# Reading a nanobody interface, one edit at a time

The target is a phage tail assembly protein from Xylella fastidiosa: MTGPTTDTPYLREAEGGVRITFASPVSINGTTVNELWMREPTAGDMKRSFALPGNEGERELRIFSNLLEVAPEALETFSLRNYKRLQEAFLIFIE

The starting binder is a 122-residue nanobody: DVQLVESGGGLVQPGGSLRLSCAASGFTEIVLLMGWFRQAPGKEREFIGAIIIETGALFYAVSVKGRFTISRDNSKNTLYLQMNSLRPEDTAVYYCAAFAFSRETLRIEDYWGQGTLVTVSS

Structure prediction before any mutation:
């Protein structure tokens, strides 16, 4: 569903989550991919992130790591343009 | 401007009860969770419990489950912590906290109150 916000054609609702197409390939455990799928967060996902210590950035990485099933260290290597797409995908679930 | 203001702290005897309030104001963000933490002298901040704003789901740390209850007054934007069967080890500064998503920054942002002191002593 790339239709609800025409400003983000790289985001598409699919399979109960959001498929994210990246502006440039990303590396996940040595494998290069052009897209990832972010599942919808559950109440438990949000509680675990809230309960754990760390600053705002560390908590955000843990949330995205869990929803994408990608190590936080891999997410840290994303370009700022690609990382912003993760943030925009997350917004879809909470609007 | 976002504000979280705790109140209701004080001195109470072991076995007693106390009710904390957290008045929340100024949010333009999407508030995802609100909850309580505490910090005793010389210790790290400890999670107490939280509520998921959209669903009302409640979570508690094992150390307080059964003794503490979180509730919310949506009409007054106030979060409560009812503390029963208090023990000396519950002595701490109690903080209200919130996770809120800013559409402007596309970030989950943390908000914290200044804390209210609870002392449990005979």
């Amino acid at each position: 569903m790339t239709g609800p916000t025409t400003d983000t054609p790289y985001l598409r609702e699919a399979e109960g989550g959001v498929r994210i197409t990246f502006a440039s390939p990303v590396s996940i455990n040595g494998t290069t991919v052009n897209e990832l799928w972010m599942r919808e967060p559950t109440a438990g996902d949000m509680k675990r992130s809230f309960a754990l210590p760390g600053n705002e950035g560390e908590r955000e990485l843990r949330i995205f790591s869990n929803l994408l099933e990608v190590a936080p260290e891999a997410l840290e290597t994303f370009s700022l343009r690609n990382y912003k797409r993760l943030q925009e995908a997350f917004l879809i679930f909470i609007e | 401007d976002v504000q979280l203001v705790e109140s209701g702290g004080g001195l109470v005897q072991p076995g007693g009860s106390l009710r904390l309030s957290c008045a929340a104001s100024g949010f333009t963000e999407i508030v995802l969770l609100m909850g309580w933490f505490r910090q005793a002298p010389g210790k790290e901040r400890e999670f107490i419990g939280a509520i998921i704003i959209e669903t009302g789901a409640l979570f508690y740390a094992v150390s307080v489950k059964g003794r503490f209850t979180i509730s919310r007054d949506n009409s007054k934007n106030t979060l409560y912590l009812q503390m029963n069967s208090l023990r000396p080890e519950d002595t701490a500064v109690y903080y209200c906290a919130a996770f809120a998503f800013s559409r402007e920054t596309l970030r989950i942002e943390d908000y914290w109150g200044q804390g209210t002191l609870v002392t449990v002593s005979s």

The site is mostly helical. The nanobody's framework and three binding loops (CDR1, CDR2 and CDR3) gather around target Phe50, while CDR1 and CDR3 also cover a hydrophobic patch formed by target Phe90, Leu91 and Ile94. Charged target residues, including Glu56, Arg59 and Glu60, lie alongside. Numbering is sequential along each chain and follows no antibody scheme.

Every structure here is computed rather than measured, as is every verdict on whether binding rises, falls or holds. Each trial edits the reference, meaning the best binder so far, and is compared with it.

## 1. Does Ala97 to Ile improve predicted binding?

No, it is neither better nor worse. This CDR3 residue rests against target Phe50 in either form. The larger side chain finds no new partner, and binder Phe99 loses its contact with target Ser49. The reference keeps alanine.

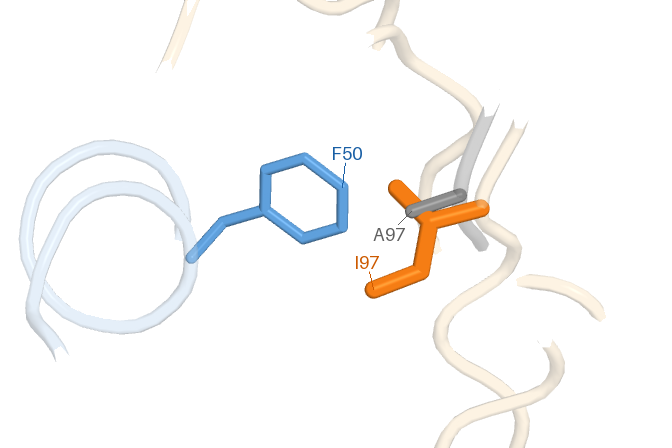
Ala97 to Ile beside target Phe50, with the old side chain gray, the new one orange and the target's residues blue. Dashes in these pictures mark polar contacts in a single prediction; the discussion ignores those that don't recur across predictions.

## 2. Would Glu109 to Leu be a step backward?

No, it is a predicted step forward. The CDR3 glutamate only grazes target Glu56, whereas leucine packs against it, and framework Phe37 gains a contact with target Ala51. Removing a negative charge near an acidic residue probably eases repulsion, and leucine can lie along the carbon portion of that side chain. Leu109 joins the reference.

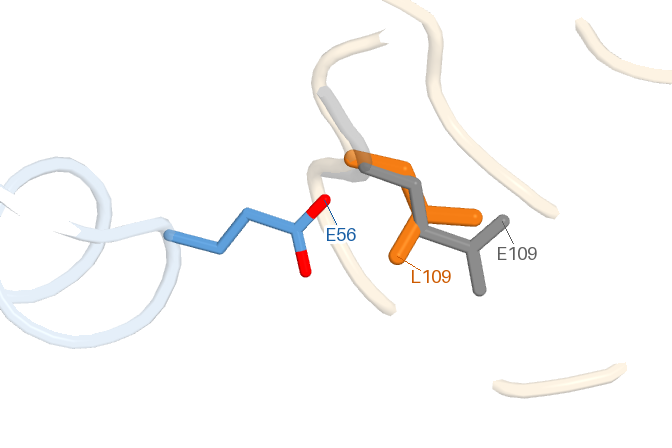
Glu109 to Leu beside target Glu56.

## 3. Is the Ile108 to Lys variant expected to bind worse?

Yes, far worse. In CDR3, isoleucine lies against target Glu60 and Phe90, and its backbone hydrogen-bonds to Glu60. The lysine variant cannot be placed reliably, so its contacts are unknown. A long, charged side chain may fit poorly beside the aromatic ring, even with an acid nearby. Isoleucine stays.

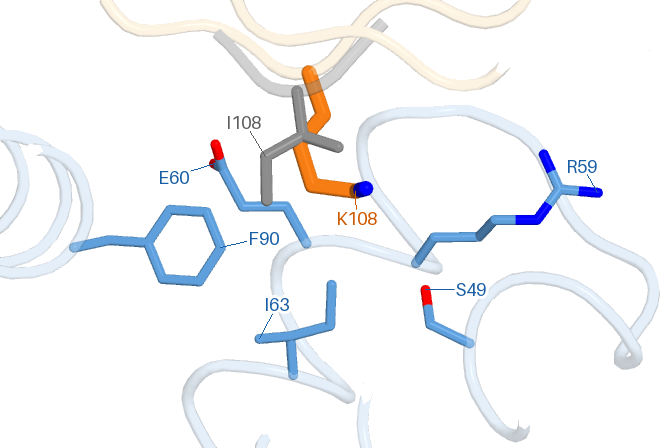
Ile108 to Lys with target Ser49, Arg59, Glu60, Ile63 and Phe90.

## 4. Does Ile108 to Thr sacrifice binding strength?

No, predicted strength is preserved. Threonine gives up the packing against target Glu60 and Phe90, but keeps the backbone hydrogen bond to Glu60 and adds one from its side chain. Elsewhere, the binder gains contact with target Ile63, while its Ile52 and Phe99 lose target Ala43 and Ser49, respectively. A compact, branched residue can apparently trade packing for a polar bond here. The reference is unchanged.

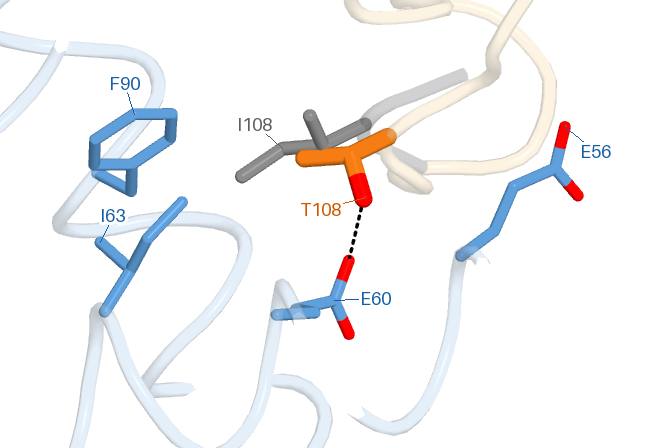
Ile108 to Thr with target Glu56, Glu60, Ile63 and Phe90.

## 5. Does Ile52 to Phe hurt or help?

It hurts predicted binding. The CDR2 isoleucine touches target Ala43, and phenylalanine extends that reach to Met46 and Lys47. However, binder Leu33, Phe37 and Phe47 lose their respective contacts with target Met46, Ala51 and Lys47. The ring seems to gain its place at its neighbours' expense, and the edit is dropped.

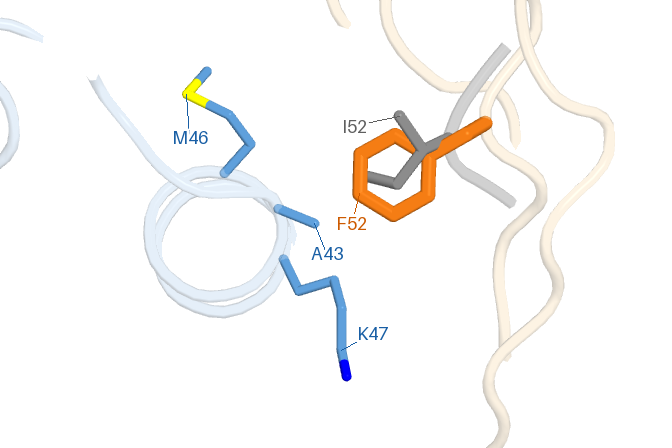
Ile52 to Phe with target Ala43, Met46 and Lys47.

## 6. Is Phe101 to Lys predicted to strengthen or weaken binding?

It is predicted to weaken it greatly. This CDR3 ring sits on target Phe90, Leu91 and Ile94. Lysine still reaches them and adds a hydrogen bond to the backbone of target Gln87, but binder Leu106 loses its backbone bond to Gln87, and binder Ile52 leaves target Ala43. Putting a charge on a hydrophobic patch probably costs more than the new bond returns. Phenylalanine stays.

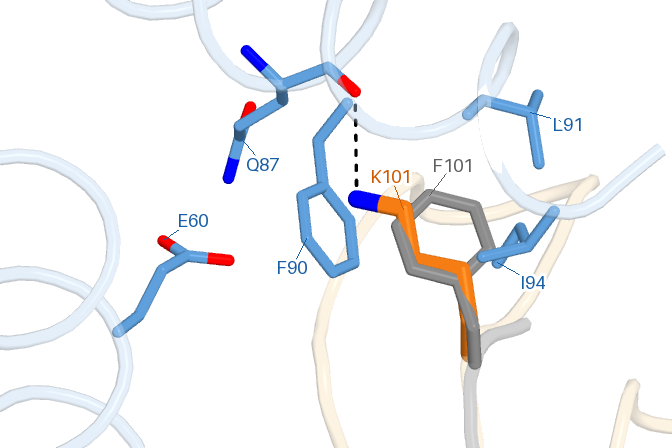
Phe101 to Lys with target Glu60, Gln87, Phe90, Leu91 and Ile94.

## 7. Does Met34 to Thr represent an improvement?

No, computed binding is about level. Both versions of this CDR1 residue only brush target Phe50, which may explain the indifference. Binder Phe59 picks up target Gly44 without evident benefit, and methionine remains.

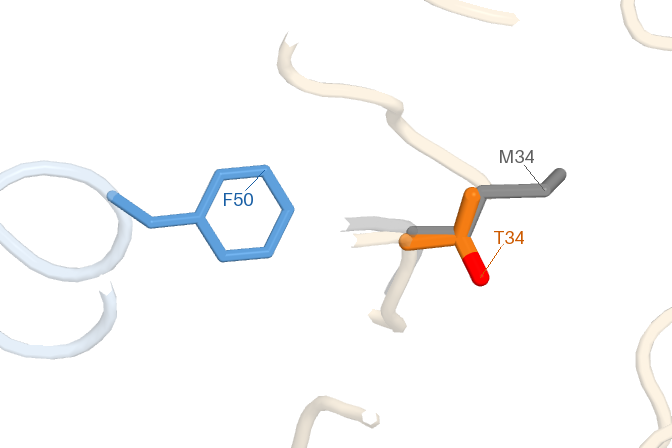
Met34 to Thr near target Phe50.

## 8. Would Phe101 to Ile set the binder back?

Yes, predicted binding worsens. Isoleucine keeps target Phe90 and Leu91 but falls short of Ile94. Binder Leu106 again loses its backbone bond to target Gln87, although binder Phe99 gains target Ile63. Together with the lysine result, this suggests that the patch rewards both hydrophobicity and the breadth of a ring. The reference keeps Phe101.

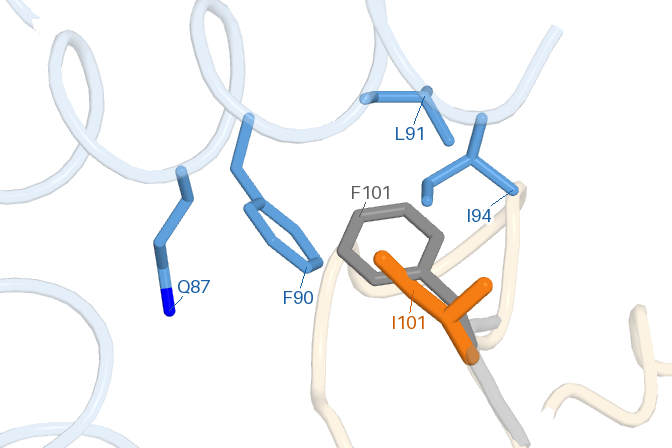
Phe101 to Ile with target Gln87, Phe90, Leu91 and Ile94.

## 9. Is the Phe99 to Trp variant going to bind worse?

Yes, the prediction is worse. In CDR3, tryptophan retains phenylalanine's contacts with target Met46, Ser49, Phe50 and Arg59 and adds Ile63, while binder Leu32 gains target Met46. These contacts do not explain the decline, though the larger ring may crowd the site. The edit is set aside.

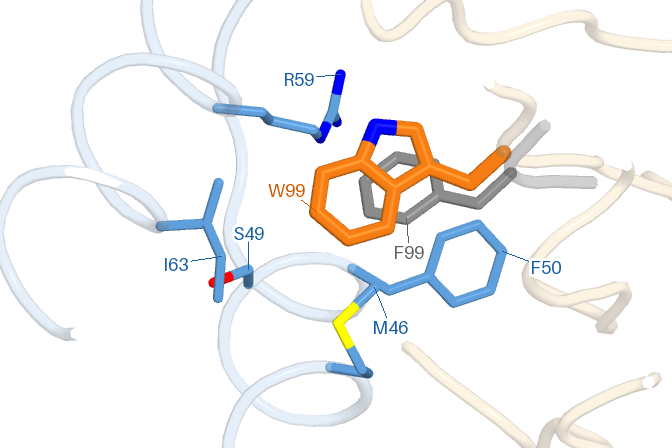
Phe99 to Trp with target Met46, Ser49, Phe50, Arg59 and Ile63.

## 10. Does Leu106 to Asp cost binding strength?

Yes, the predicted loss is large. This CDR3 leucine lies along target Lys84, Gln87 and Glu88, with a backbone hydrogen bond to Gln87. Aspartate forms a salt bridge with Lys84, but loses that hydrogen bond and replaces the packing on Glu88 with a close approach of like charges. Those costs appear to outweigh the bridge, so leucine stays.

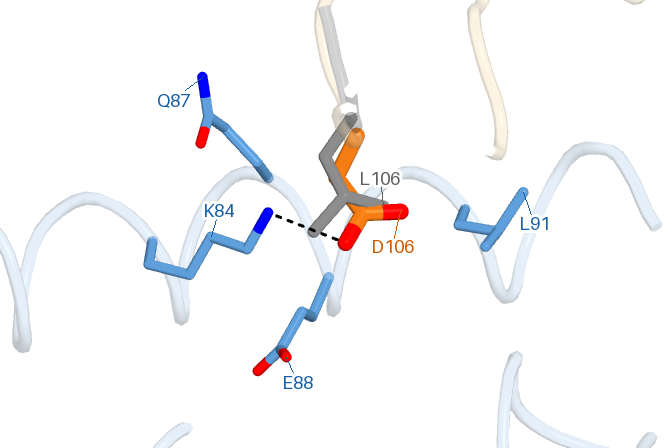
Leu106 to Asp with target Lys84, Gln87, Glu88 and Leu91.

## 11. Does Arg107 to Gln help or hurt?

Neither, according to the prediction. This CDR3 arginine forms a salt bridge with target Glu60 in the starting model, but in the reference it merely skims Glu56, Gly57, Glu60 and Gln87. Glutamine is similarly loose against Glu60 and Gln87, so there seems little to lose. Arginine is retained.

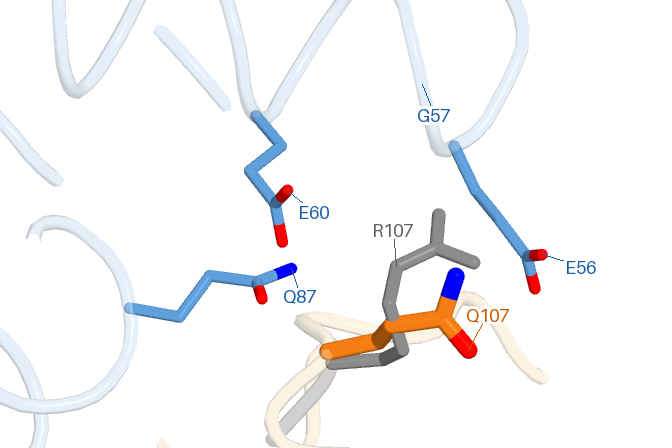
Arg107 to Gln with target Glu56, Gly57, Glu60 and Gln87.

## 12. Is Leu106 to Asn expected to strengthen or weaken binding?

It is expected to weaken it sharply. Asparagine still touches target Gln87, but loses the backbone bond to it and the packing on Lys84 and Glu88. Since a neutral replacement also fares badly, repulsion is unlikely to be the whole story with aspartate. Leucine's nonpolar bulk probably helps seat the loop, and it stays.

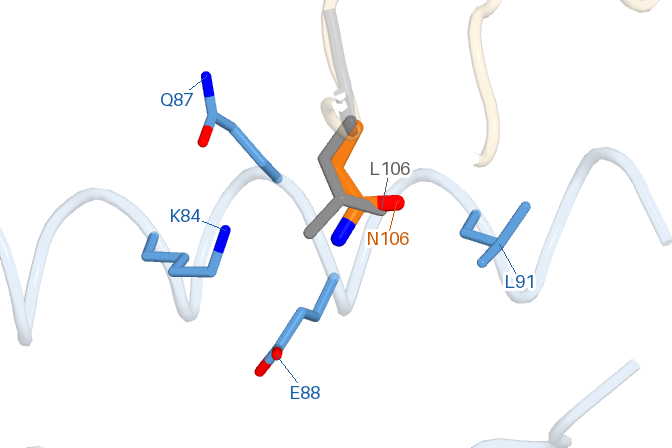
Leu106 to Asn with target Lys84, Gln87, Glu88 and Leu91.

## 13. Does Leu33 to Val improve binding?

Yes, it is a predicted improvement. The shorter CDR1 side chain keeps leucine's contacts with target Met46 and Phe50, and binder Ile52 now reaches target Lys47. Trimming this residue may let the neighbouring loop settle closer. Val33 is carried forward with Leu109.

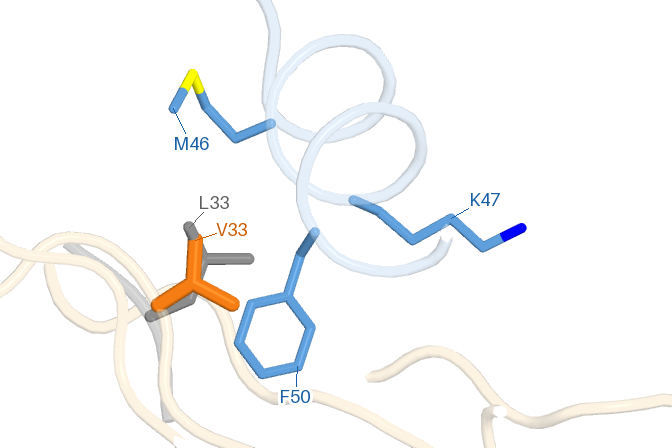
Leu33 to Val with target Met46, Lys47 and Phe50.

## 14. Would Ile108 to Tyr be a step backward?

Yes, modelled binding worsens. Tyrosine keeps target Phe90 and spreads onto Glu60, Ile63 and Phe64. Yet the backbone hydrogen bond to Glu60, shared by isoleucine and threonine, disappears, and binder Leu109 comes off target Glu56. The bulky ring plausibly displaces the loop. The reference keeps isoleucine.

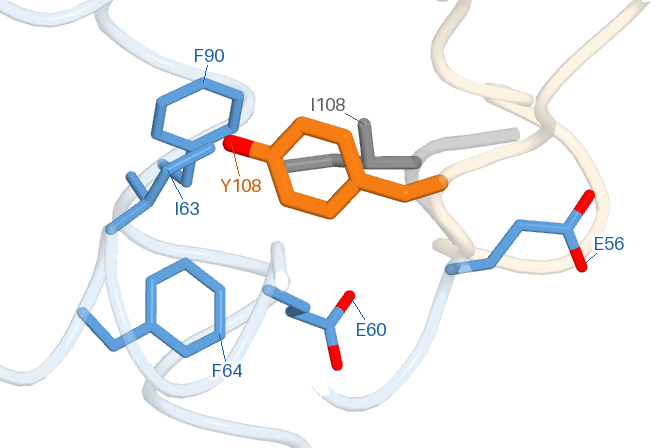
Ile108 to Tyr with target Glu56, Glu60, Ile63, Phe64 and Phe90.

## 15. Is the Ala98 to Tyr variant predicted to bind worse?

No, about equally. This CDR3 position has only a glancing contact with target Phe50 before and after, suggesting that the added ring points away from the interface. Alanine remains.

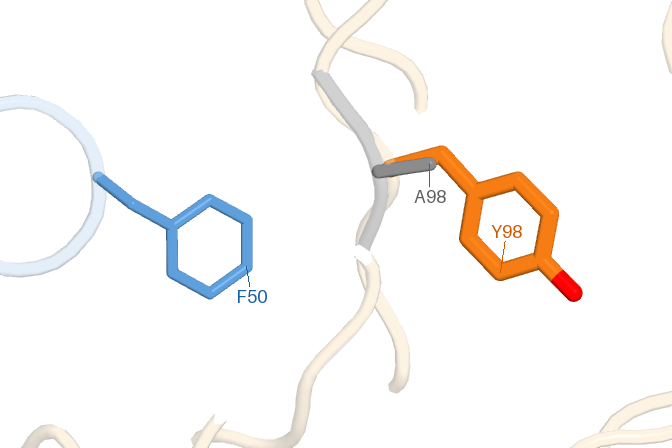
Ala98 to Tyr near target Phe50.

## 16. Does Phe99 to Leu sacrifice binding strength?

No, predicted strength improves. Leucine lets go of target Ser49 but holds Phe50 and Arg59, while binder Ile108 gains packing against target Glu60 and Ile63. With tryptophan worse and leucine better, a reasonable inference is that less bulk here lets CDR3 fit more closely. Leu99 enters the reference.

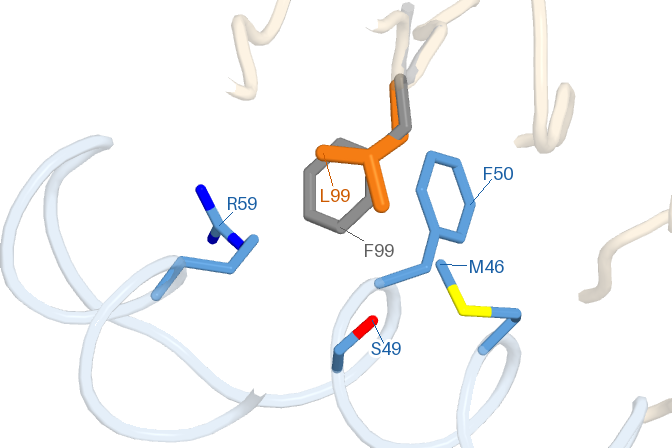
Phe99 to Leu with target Met46, Ser49, Phe50 and Arg59.

## 17. Does Asp110 to Ser hurt or help?

Neither, as predicted binding holds steady. The CDR3 aspartate forms a salt bridge with target Arg59 but also presses against the like-charged Glu56. Serine keeps the backbone bond to Glu56, sheds both the packing and the charge conflict, and hydrogen-bonds to Arg59. Binder Leu99 loses target Phe50. Gains and losses seem to cancel, and aspartate stays.

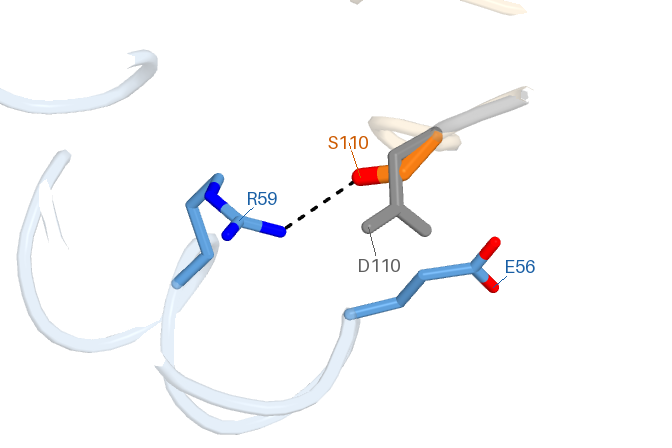
Asp110 to Ser with target Glu56 and Arg59.

## What this target wants from a binder

The best design combines Glu109 to Leu, Leu33 to Val and Phe99 to Leu. It is predicted to bind far better than the start, with a confidently modelled interface.

Its sequence is: DVQLVESGGGLVQPGGSLRLSCAASGFTEIVLVMGWFRQAPGKEREFIGAIIIETGALFYAVSVKGRFTISRDNSKNTLYLQMNSLRPEDTAVYYCAALAFSRETLRILDYWGQGTLVTVSS

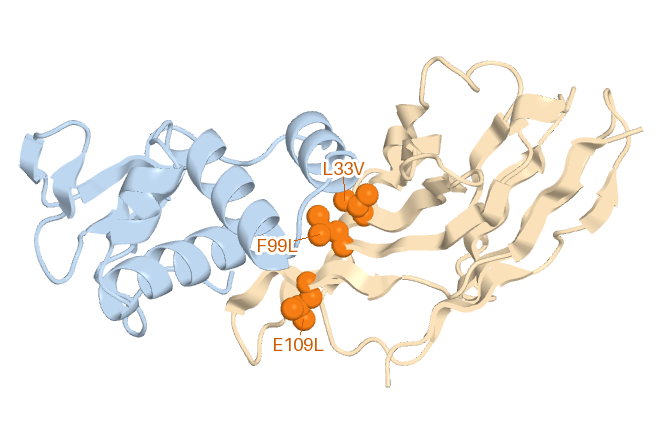
The final complex, with the target pale blue, the binder pale orange and the side chains that differ from the start as orange spheres.

The predictions favor hydrophobic coverage of both patches. On one side, they prefer a broad aromatic ring at binder position 101, across target Phe90, Leu91 and Ile94, and leucine at 106, along target Lys84 and Gln87. On the other, around target Met46 and Phe50, they prefer modest aliphatic side chains: binder Val33, Ile52 and Leu99.

Near the target's acidic residues, the predictions favor uncharged leucine at binder position 109 and a compact, branched isoleucine or threonine at 108. The edits tried at 34, 97, 98, 107 and 110 make little difference.

The choices to avoid are lysine at 101 or 108, small polar residues at 106, and extra bulk at 52, 99 or 108. A new contact or salt bridge is no guarantee of better predicted binding, especially when it disturbs neighbouring packing or the binder's backbone hydrogen bonds to target Glu60 and Gln87.